# Designing a minibinder against a Faecalibacterium isomerase

Target isomerase: MKRITSLALSAALLASLSTPVLAAPAISVDAAPTAAVLEEENSLWELPQADTPDMSNTVWSFAGGYIDGGEMTQAEMDESLAAYGGTLQFTFDAAGGAKMIQGGGTLNGTYQYLDDGSVGVIFDYNGEELRYACIFTWTDEGELLMVAISDVEGADGIYFVQ

Starting minibinder: MKRRSFFKRLFALVKAMLLILRLIRRYDGSSVEIRLKIGGRDYVFTFEKPDDGDLYEIVKQIRERLQFLLDNGVDFEDLEDVEIVKKLN

Here is the predicted structure of the unmutated complex.
């Protein structure tokens, strides 16, 4: 039940996005993505994308999660990690196996490389599938982050480092 | 400094992804229009919901749409609202 409580905590963070603002004219955008349509250097920003790492024999440790517009404080990280029973890791072996280590418990699963550069992970949670889409990005300081996104209601953006 | 600015942008992007994912998962149809209100402007995208609810296909579509907005200079820290566009009955 602690793991379910952690997801409920994440849902509370998402509720803060409901602030209304005065509307401007609508713009309809209905097109496939293209990287070459607009090449402007002025005032653009984007997150650096990372190539998918070799997952074989890697261990990824909890490094935080999203909070409304900012980095988690140490207290918020401690509270989130406590909700996971003091530990949260994803581990990946060389044979397509994955594990989630959570508060002394272990979920077993599998991983696969996806055609969009993410890694799909499926854990067995009491006979049901717990799925994560794992996306990789580089920080400004050159650290590789894995962002794990779950399909559970109130899903977390959980960040991991190697 | 740079580390804090990076995580602010990352969190805003992840928030947008999670809000869209939640709406797609709740929608009871095969094709859904979702409106993002960002910096006072509306952006509407169509998402195809897979029959089996494949998380990876849904996330792929979300990433493609949000990357398009990033390439056009949209700042997700200005996200105001995400909702399903109501259709005429």
């Amino acid at each position: 039940m602690k793991r379910i409580t952690s997801l409920a905590l994440s849902a509370a963070l998402l509720a803060s996005l409901s602030t209304p603002v005065l509307a401007a004219p609508a713009i309809s955008v209905d097109a496939a993505p293209t990287a070459a349509v607009l090449e402007e250097e002025n005032s653009l920003w984007e997150l650096p994308q990372a190539d998918t790492p070799d997952m074989s024999n890697t261990v990824w440790s909890f490094a935080g999660g999203y909070i409304d517009g900012g980095e988690m404080t140490q207290a918020e990280m401690d509270e989130s990690l406590a909700a996971y029973g003091g530990t949260l890791q994803f581990t990946f072996d060389a044979a397509g196996g994955a594990k989630m280590i959570q508060g002394g418990g272990t979920l077993n699963g599998t991983y696969q490389y996806l055609d969009d550069g993410s890694v799909g992970v499926i854990f067995d949670y009491n006979g049901e599938e717990l799925r994560y889409a794992c996306i990789f990005t580089w920080t400004d300081e050159g650290e590789l982050l894995m962002v794990a996104i779950s399909d559970v209601e109130g899903a977390d953006g959980i960040y991991f480092v190697q | 400094m740079k580390r804090r600015s990076f995580f602010k942008r990352l969190f805003a992007l992840v928030k947008a992804m999670l809000l869209i994912l939640r709406l797609i998962r709740r929608y009871d149809g095969s094709s859904v229009e979702i409106r993002l209100k960002i910096g006072g402007r509306d952006y509407v995208f169509t998402f195809e919901k897979p029959d089996d609810g494949d998380l990876y296909e849904i996330v792929k579509q979300i990433r493609e749409r949000l990357q398009f907005l990033l390439d056009n200079g949209v700042d997700f820290e200005d996200l105001e609202d995400v909702e399903i566009v109501k259709k005429l009955n």

All structures and binding effects described here are predicted by computation, not measured in a laboratory.

## The binder's second strand and its helices

What does D42V+G73D do, when the binder's strand residue Asp42 touches target Ala26 and hydrogen-bonds backbone to backbone with target Ile27, while loop residue Gly73 has no steady partner? The candidate ranks about level with the start, which remains the current lead. The pose shifts and neither new residue holds a contact, suggesting that the strand pairing is dispensable.

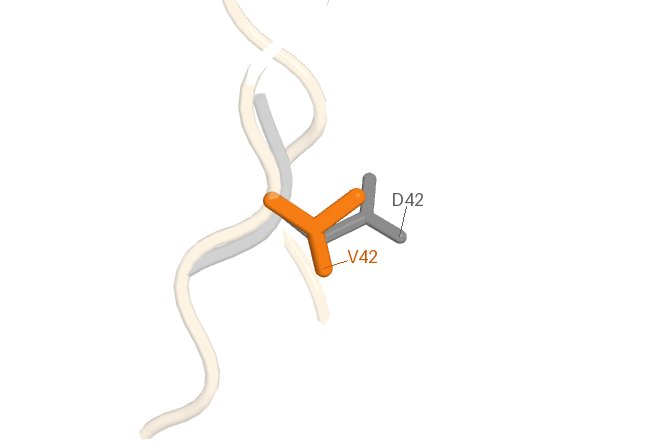
D42V is shown with no target residue near enough to draw; close-ups use gray for the old side chain, orange for the new and blue for the target. Dashes in these pictures mark polar contacts in a single prediction; the text goes by what most predictions agree on, which may be fewer bonds.

In the binder's helix 2, Tyr56 rests on target Leu114, Gly120 and Ala133 and hydrogen-bonds to the Val121 backbone, while Glu64 has no steady contact. How does Y56F+E64K fare? The predicted effect is positive, and this becomes the current lead. Phe56 gives up the hydrogen bond but adds packing against target Val121, Ile122 and Arg131. Lys64 makes no lasting contact, so a better fit in this largely nonpolar patch is the likelier cause, though the pair cannot be separated.

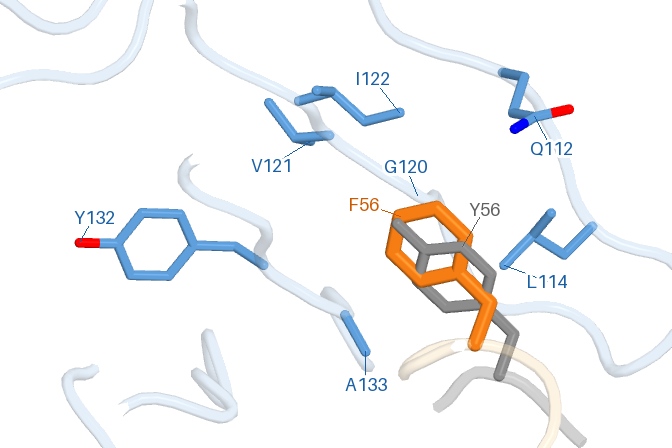
Y56F is shown among target Leu114, Gly120, Val121, Ile122 and Ala133.

Can F56L+L70R stand in for that ring and for binder Leu70, which leans on target Trp45? The candidate ranks far worse. No reliable binding arrangement emerges. Both substitutions plausibly weaken nonpolar packing, and either could be responsible.

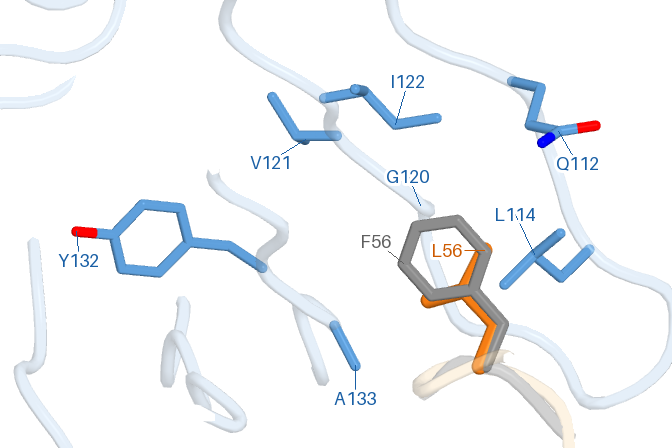
F56L is overlaid on the current lead's pose near target Leu114, Ile122 and Ala133.

Binder Phe6, in helix 1, touches target Trp138, Thr139 and Asp140. Binder Arg63 forms a salt bridge and a hydrogen bond with target Asp116 and lies against Ile135. What follows from F6W+R63E? It is expected to hurt greatly. The binder's placement becomes uncertain: Glu63 may repel Asp116, or the larger Trp6 may not fit.

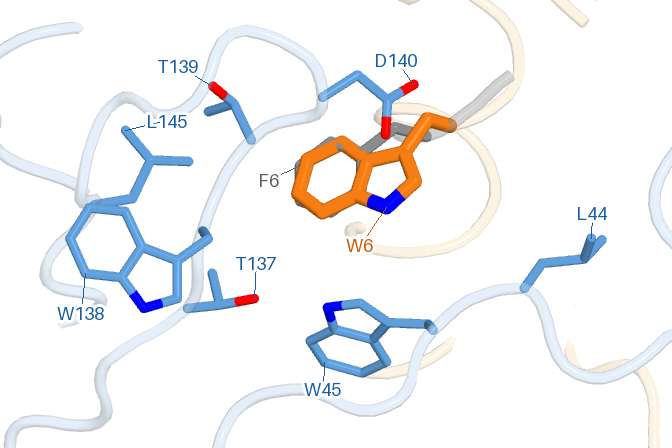
F6W is overlaid on the current lead's pose near target Trp138, Thr139, Asp140 and Leu145.

## The N-terminal region and helix 2

Does K2R matter, given that binder Lys2 only grazes target Asp140? The predicted effect is neutral. Arg2 keeps the same charge and the same faint contact, although the pose shifts.

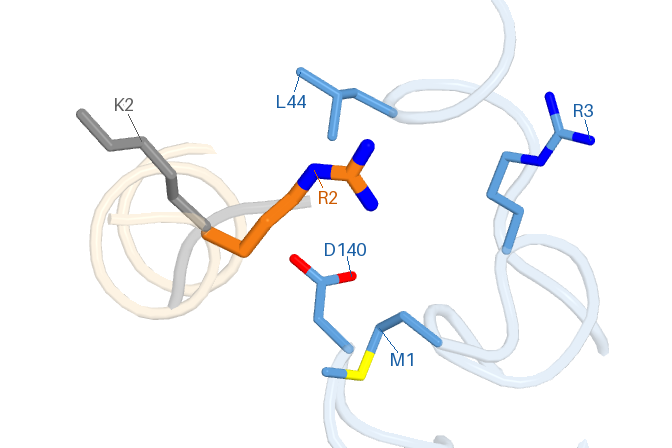
K2R is shown near target Leu44 and Asp140.

The backbone of binder Gly53 hydrogen-bonds to target Arg131, and binder Arg63 pairs with target Asp116. What about G53W+R63Q? It ranks about the same. Trp53 hydrogen-bonds to target Asp151, while Gln63 merely brushes Asp116, Ser118 and Ile135. Either the lost salt bridge matters little or new contacts offset it.

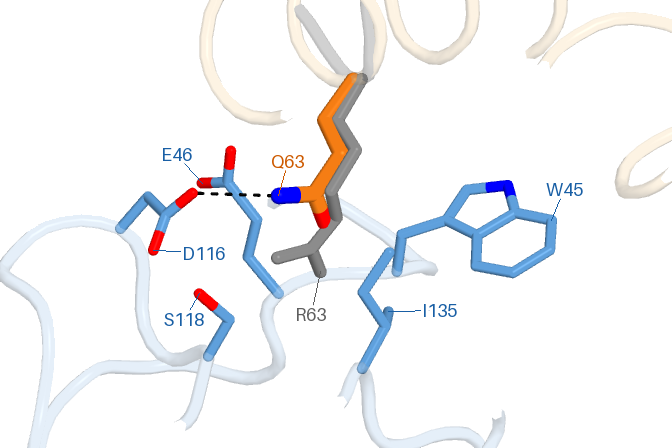
R63Q is shown beside target Asp116, Ser118 and Ile135.

How does K2F+L55E compare, replacing the binder's peripheral Lys2 and its Leu55, which sits against target Arg131, Tyr132 and Asp151? It is expected to reduce affinity. Phe2 finds new packing on target Ala63, Thr139, Leu145 and Val161. Glu55, however, loses Tyr132 and brings a negative charge close to Asp151, a repulsion that may outweigh the gain.

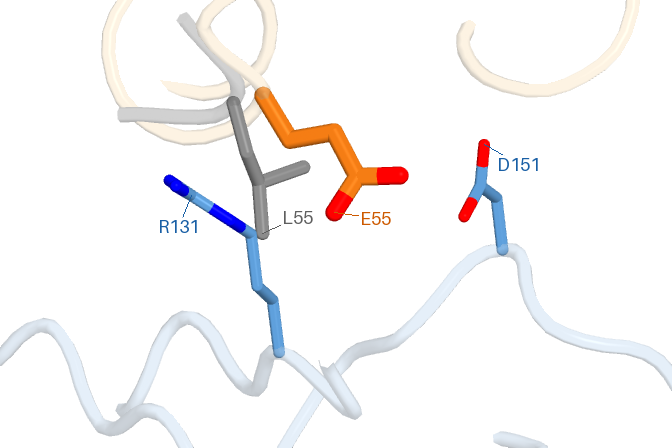
L55E is shown with target Arg131 and Asp151.

Would K2S, which removes the binder's positive charge near target Asp140, register? No appreciable change is predicted. Ser2 skims Asp140 just as lysine does, so this charge seems to contribute little.

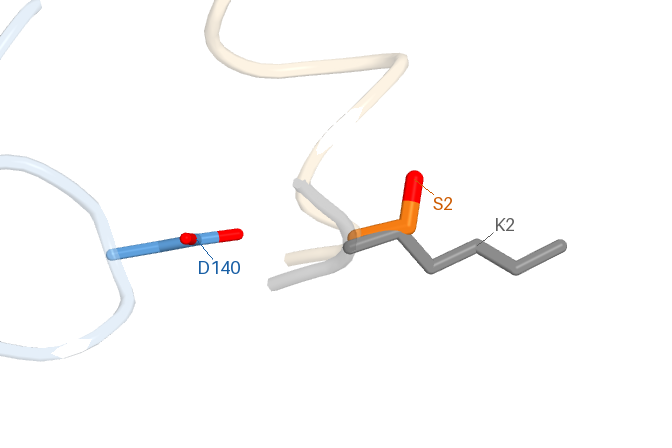
K2S is shown beside target Asp140.

What happens with F56I alone, where the binder's ring spans the target patch around Leu114, Ile122 and Ala133? The predicted effect is strongly negative. The complex has no dependable pose, and this time a single substitution is responsible. Hydrophobicity alone appears insufficient: isoleucine lacks the ring's broad face, and its branching near the backbone suits a helix less well.

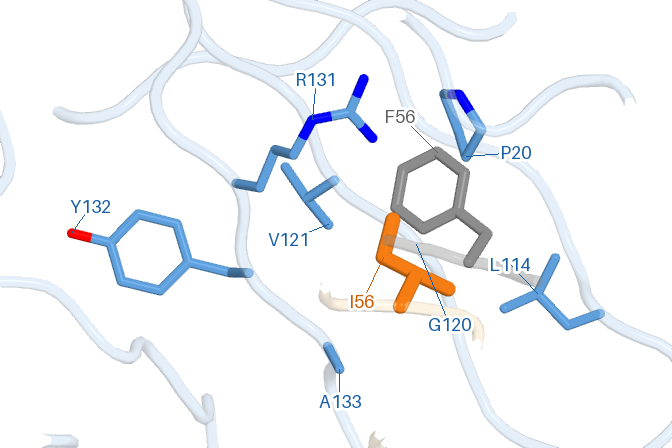
F56I is shown near target Leu114, Gly120, Val121 and Ala133.

And R63Y, at the binder arginine that engages target Asp116 and Ile135? This candidate ranks worse. Tyr63 keeps Ile135 but loses the bonds to Asp116. The pose shifts, perhaps because the rigid ring is awkward to accommodate.

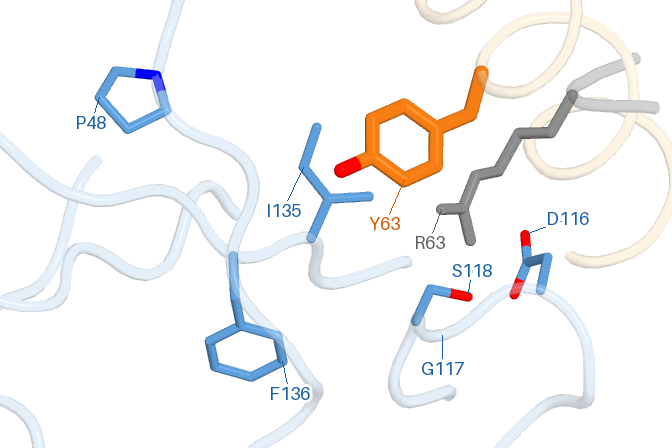
R63Y is shown near target Asp116, Ser118 and Ile135.

Binder Lys15 lies against target Tyr66, while Lys2 sits at the fringe by target Asp140. Where does K2G+K15F land? It is expected to hurt. Gly2 remains marginal, and Phe15 touches target Leu14, Tyr66 and Gly69, while binder Phe56 slips off target Val121. Since position 2 tolerates other residues, Phe15 is the likelier culprit, but the contacts give no clear explanation.

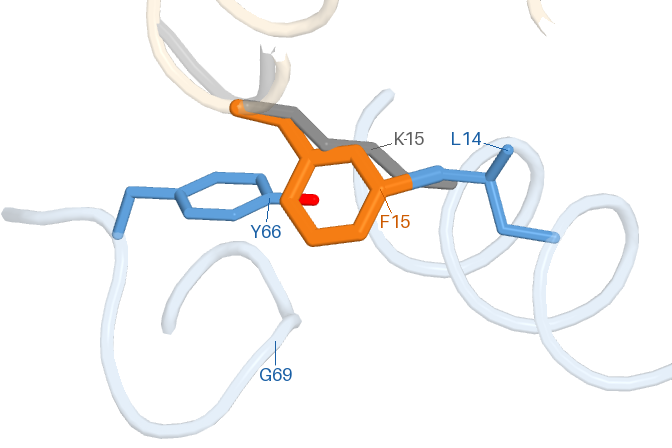
K15F is shown with target Leu14, Tyr66 and Gly69.

What comes of R3P+F56M, with binder Arg3 touching target Glu141 and Phe56 covering the target's Leu114 patch? A large drop in affinity is predicted. The binder cannot be placed with confidence. Proline may contribute, but methionine, like leucine and isoleucine, offers no ring at position 56.

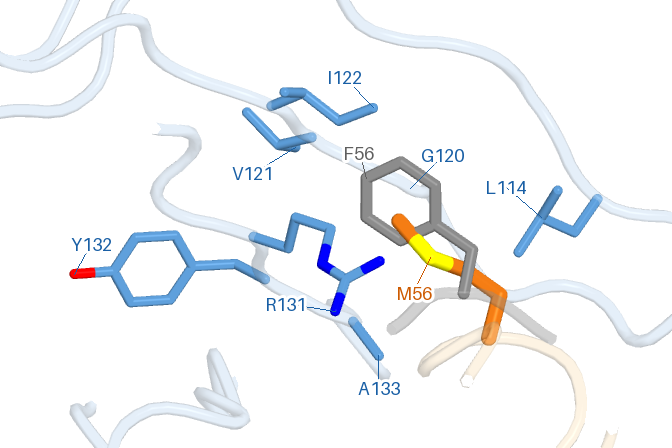
F56M is shown near target Leu114, Val121, Ile122 and Ala133.

Binder Val14 lightly contacts target Tyr66, Val147, Ile149 and Gly157. How does V14F+F56Y do, enlarging it and restoring a hydroxyl to the ring on the Leu114 patch? It ranks below the current lead. Phe14 presses on target Val147 and Ile149. Tyr56 regains its hydrogen bond to the target's Val121 backbone but loses Ile122 and Arg131. This fits a preference for phenylalanine at 56, although crowding by Phe14 could also contribute.

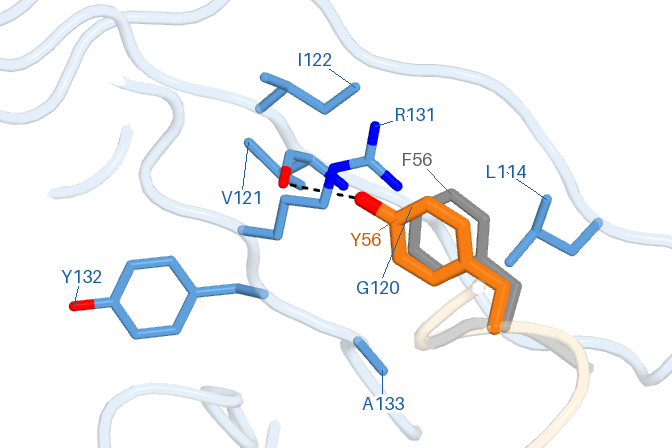
F56Y is shown among target Leu114, Gly120, Val121, Ile122 and Ala133.

Does M1Y change anything, given that binder Met1 touches target Asp140? The ranking is essentially unchanged. Tyr1 has no steady partner, suggesting that the tip of the chain carries little of the interface.

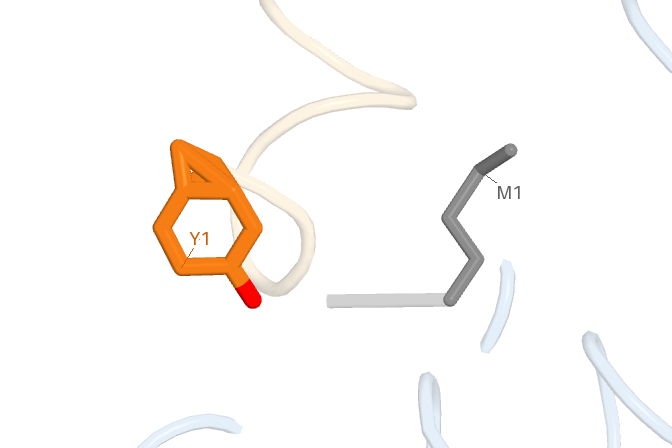
M1Y is shown with no target residue near enough to draw.

What if R63L puts a nonpolar side chain where the binder meets target Asp116 and Ile135? It is expected neither to help nor to hurt. Leu63 keeps only Ile135, while binder Asp54 gains a salt bridge to target Arg131. With glutamine also tolerated, losing the Asp116 bridge probably does not explain tyrosine's result by itself; shape may matter more.

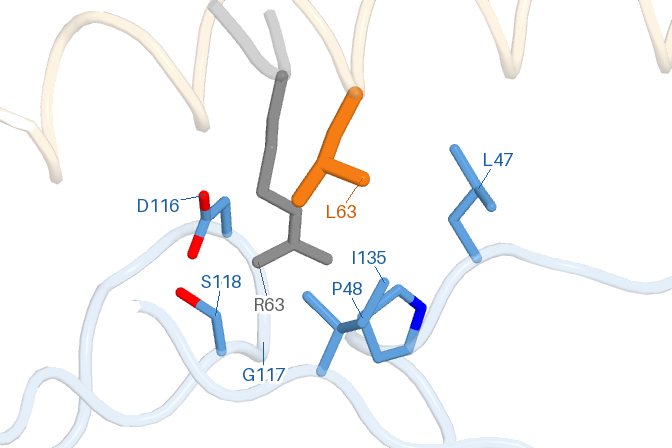
R63L is shown near target Asp116, Ser118 and Ile135.

## Along helix 1

In the current lead, binder Leu13 rests against target Trp45. What does L13Y bring? It is expected to enhance affinity, and the candidate becomes the current lead. Tyr13 lies on target Leu47 instead. As the pose shifts, binder Arg9 forms a salt bridge with target Asp140, and binder Leu10 reaches target Val147 and Tyr159. The larger ring may seat the helix better against this nonpolar surface.

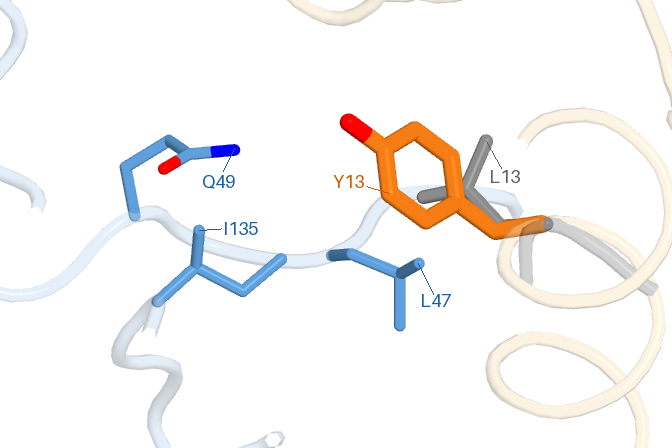
L13Y is shown with target Leu47, Gln49 and Ile135.

How about F11M+L70I, where binder Phe11 contacts target Tyr66, Gly70, Glu71 and Tyr159, and binder Leu70 contacts target Trp45? The predicted effect is negligible, so the current lead stays. Met11 keeps its neighbors except Tyr159, and Ile70 still meets Trp45. Both sites seem to accept another nonpolar shape.

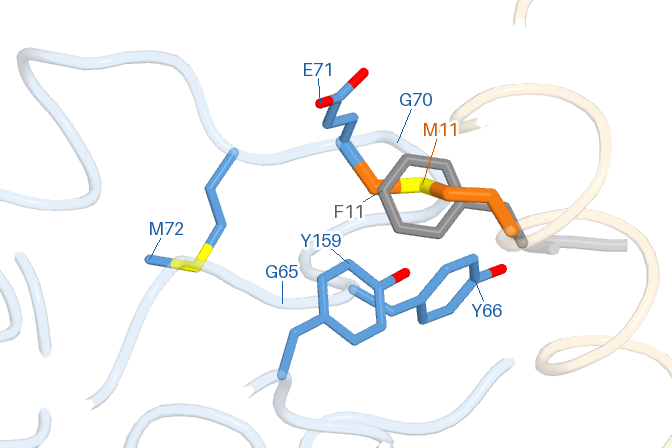
F11M is shown among target Tyr66, Gly70, Glu71 and Tyr159.

Binder Arg22 just reaches target Ala155, and binder Arg25 forms a salt bridge with target Asp151. What is the effect of R22Q+R25L? The candidate ranks better and becomes the current lead. Gln22 brushes target Val152, Glu153 and Gly154, while Leu25 lies against Asp151. The contacts do not explain why removing positive charges beside an acidic loop should help, and neither substitution is tested alone.

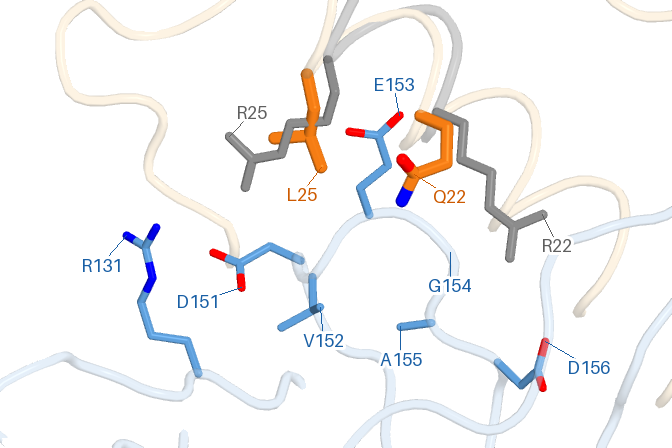
R22Q+R25L is shown beside the target stretch from Asp151 to Asp156.

## What the target wants from a binder

The best design carries L13Y+R22Q+R25L+Y56F+E64K and ranks far better than the start, with a confidently predicted interface.

Final minibinder: MKRRSFFKRLFAYVKAMLLILQLILRYDGSSVEIRLKIGGRDYVFTFEKPDDGDLFEIVKQIRKRLQFLLDNGVDFEDLEDVEIVKKLN

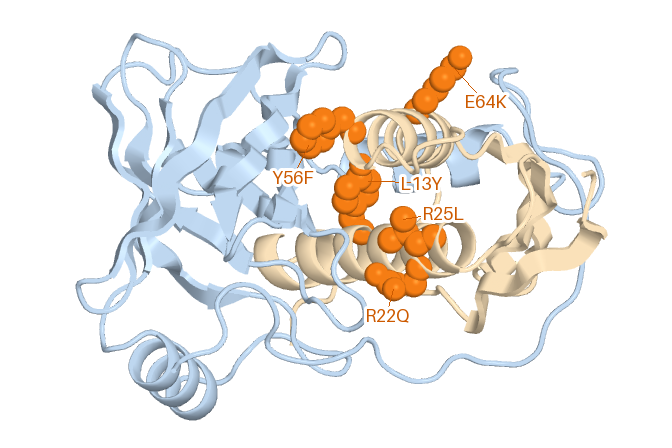
The final complex has the target in pale blue, the binder in pale orange and the substituted side chains as orange spheres.

The predictions favor two helices presenting largely nonpolar faces. The clearest requirement is an aromatic ring at binder position 56, preferably phenylalanine, against target Leu114, Gly120, Ile122 and Ala133. Binder Leu55 and Val59 extend this patch, while Lys60 and Arg63 meet target Asp115 and Asp116. Position 63 also tolerates leucine and, in a paired substitution, glutamine.

On binder helix 1, the predictions favor tyrosine at 13, joining Phe6 and Leu10 around target Leu47. Nonpolar residues at 11, 14, 17 and 18 cover the target surface around Tyr66 and Ile149, and the neutral pair Gln22 and Leu25 is preferred to arginines. Binder position 70 accepts leucine or isoleucine against target Trp45, and positions 1 and 2 appear permissive.

The predictions argue against non-aromatic residues at binder position 56 and tyrosine at 63. Less certainly, because they appear only in paired substitutions, they disfavor glutamate at 55 or 63, near the target's aspartates, and bulkier rings at 6, 14 or 15.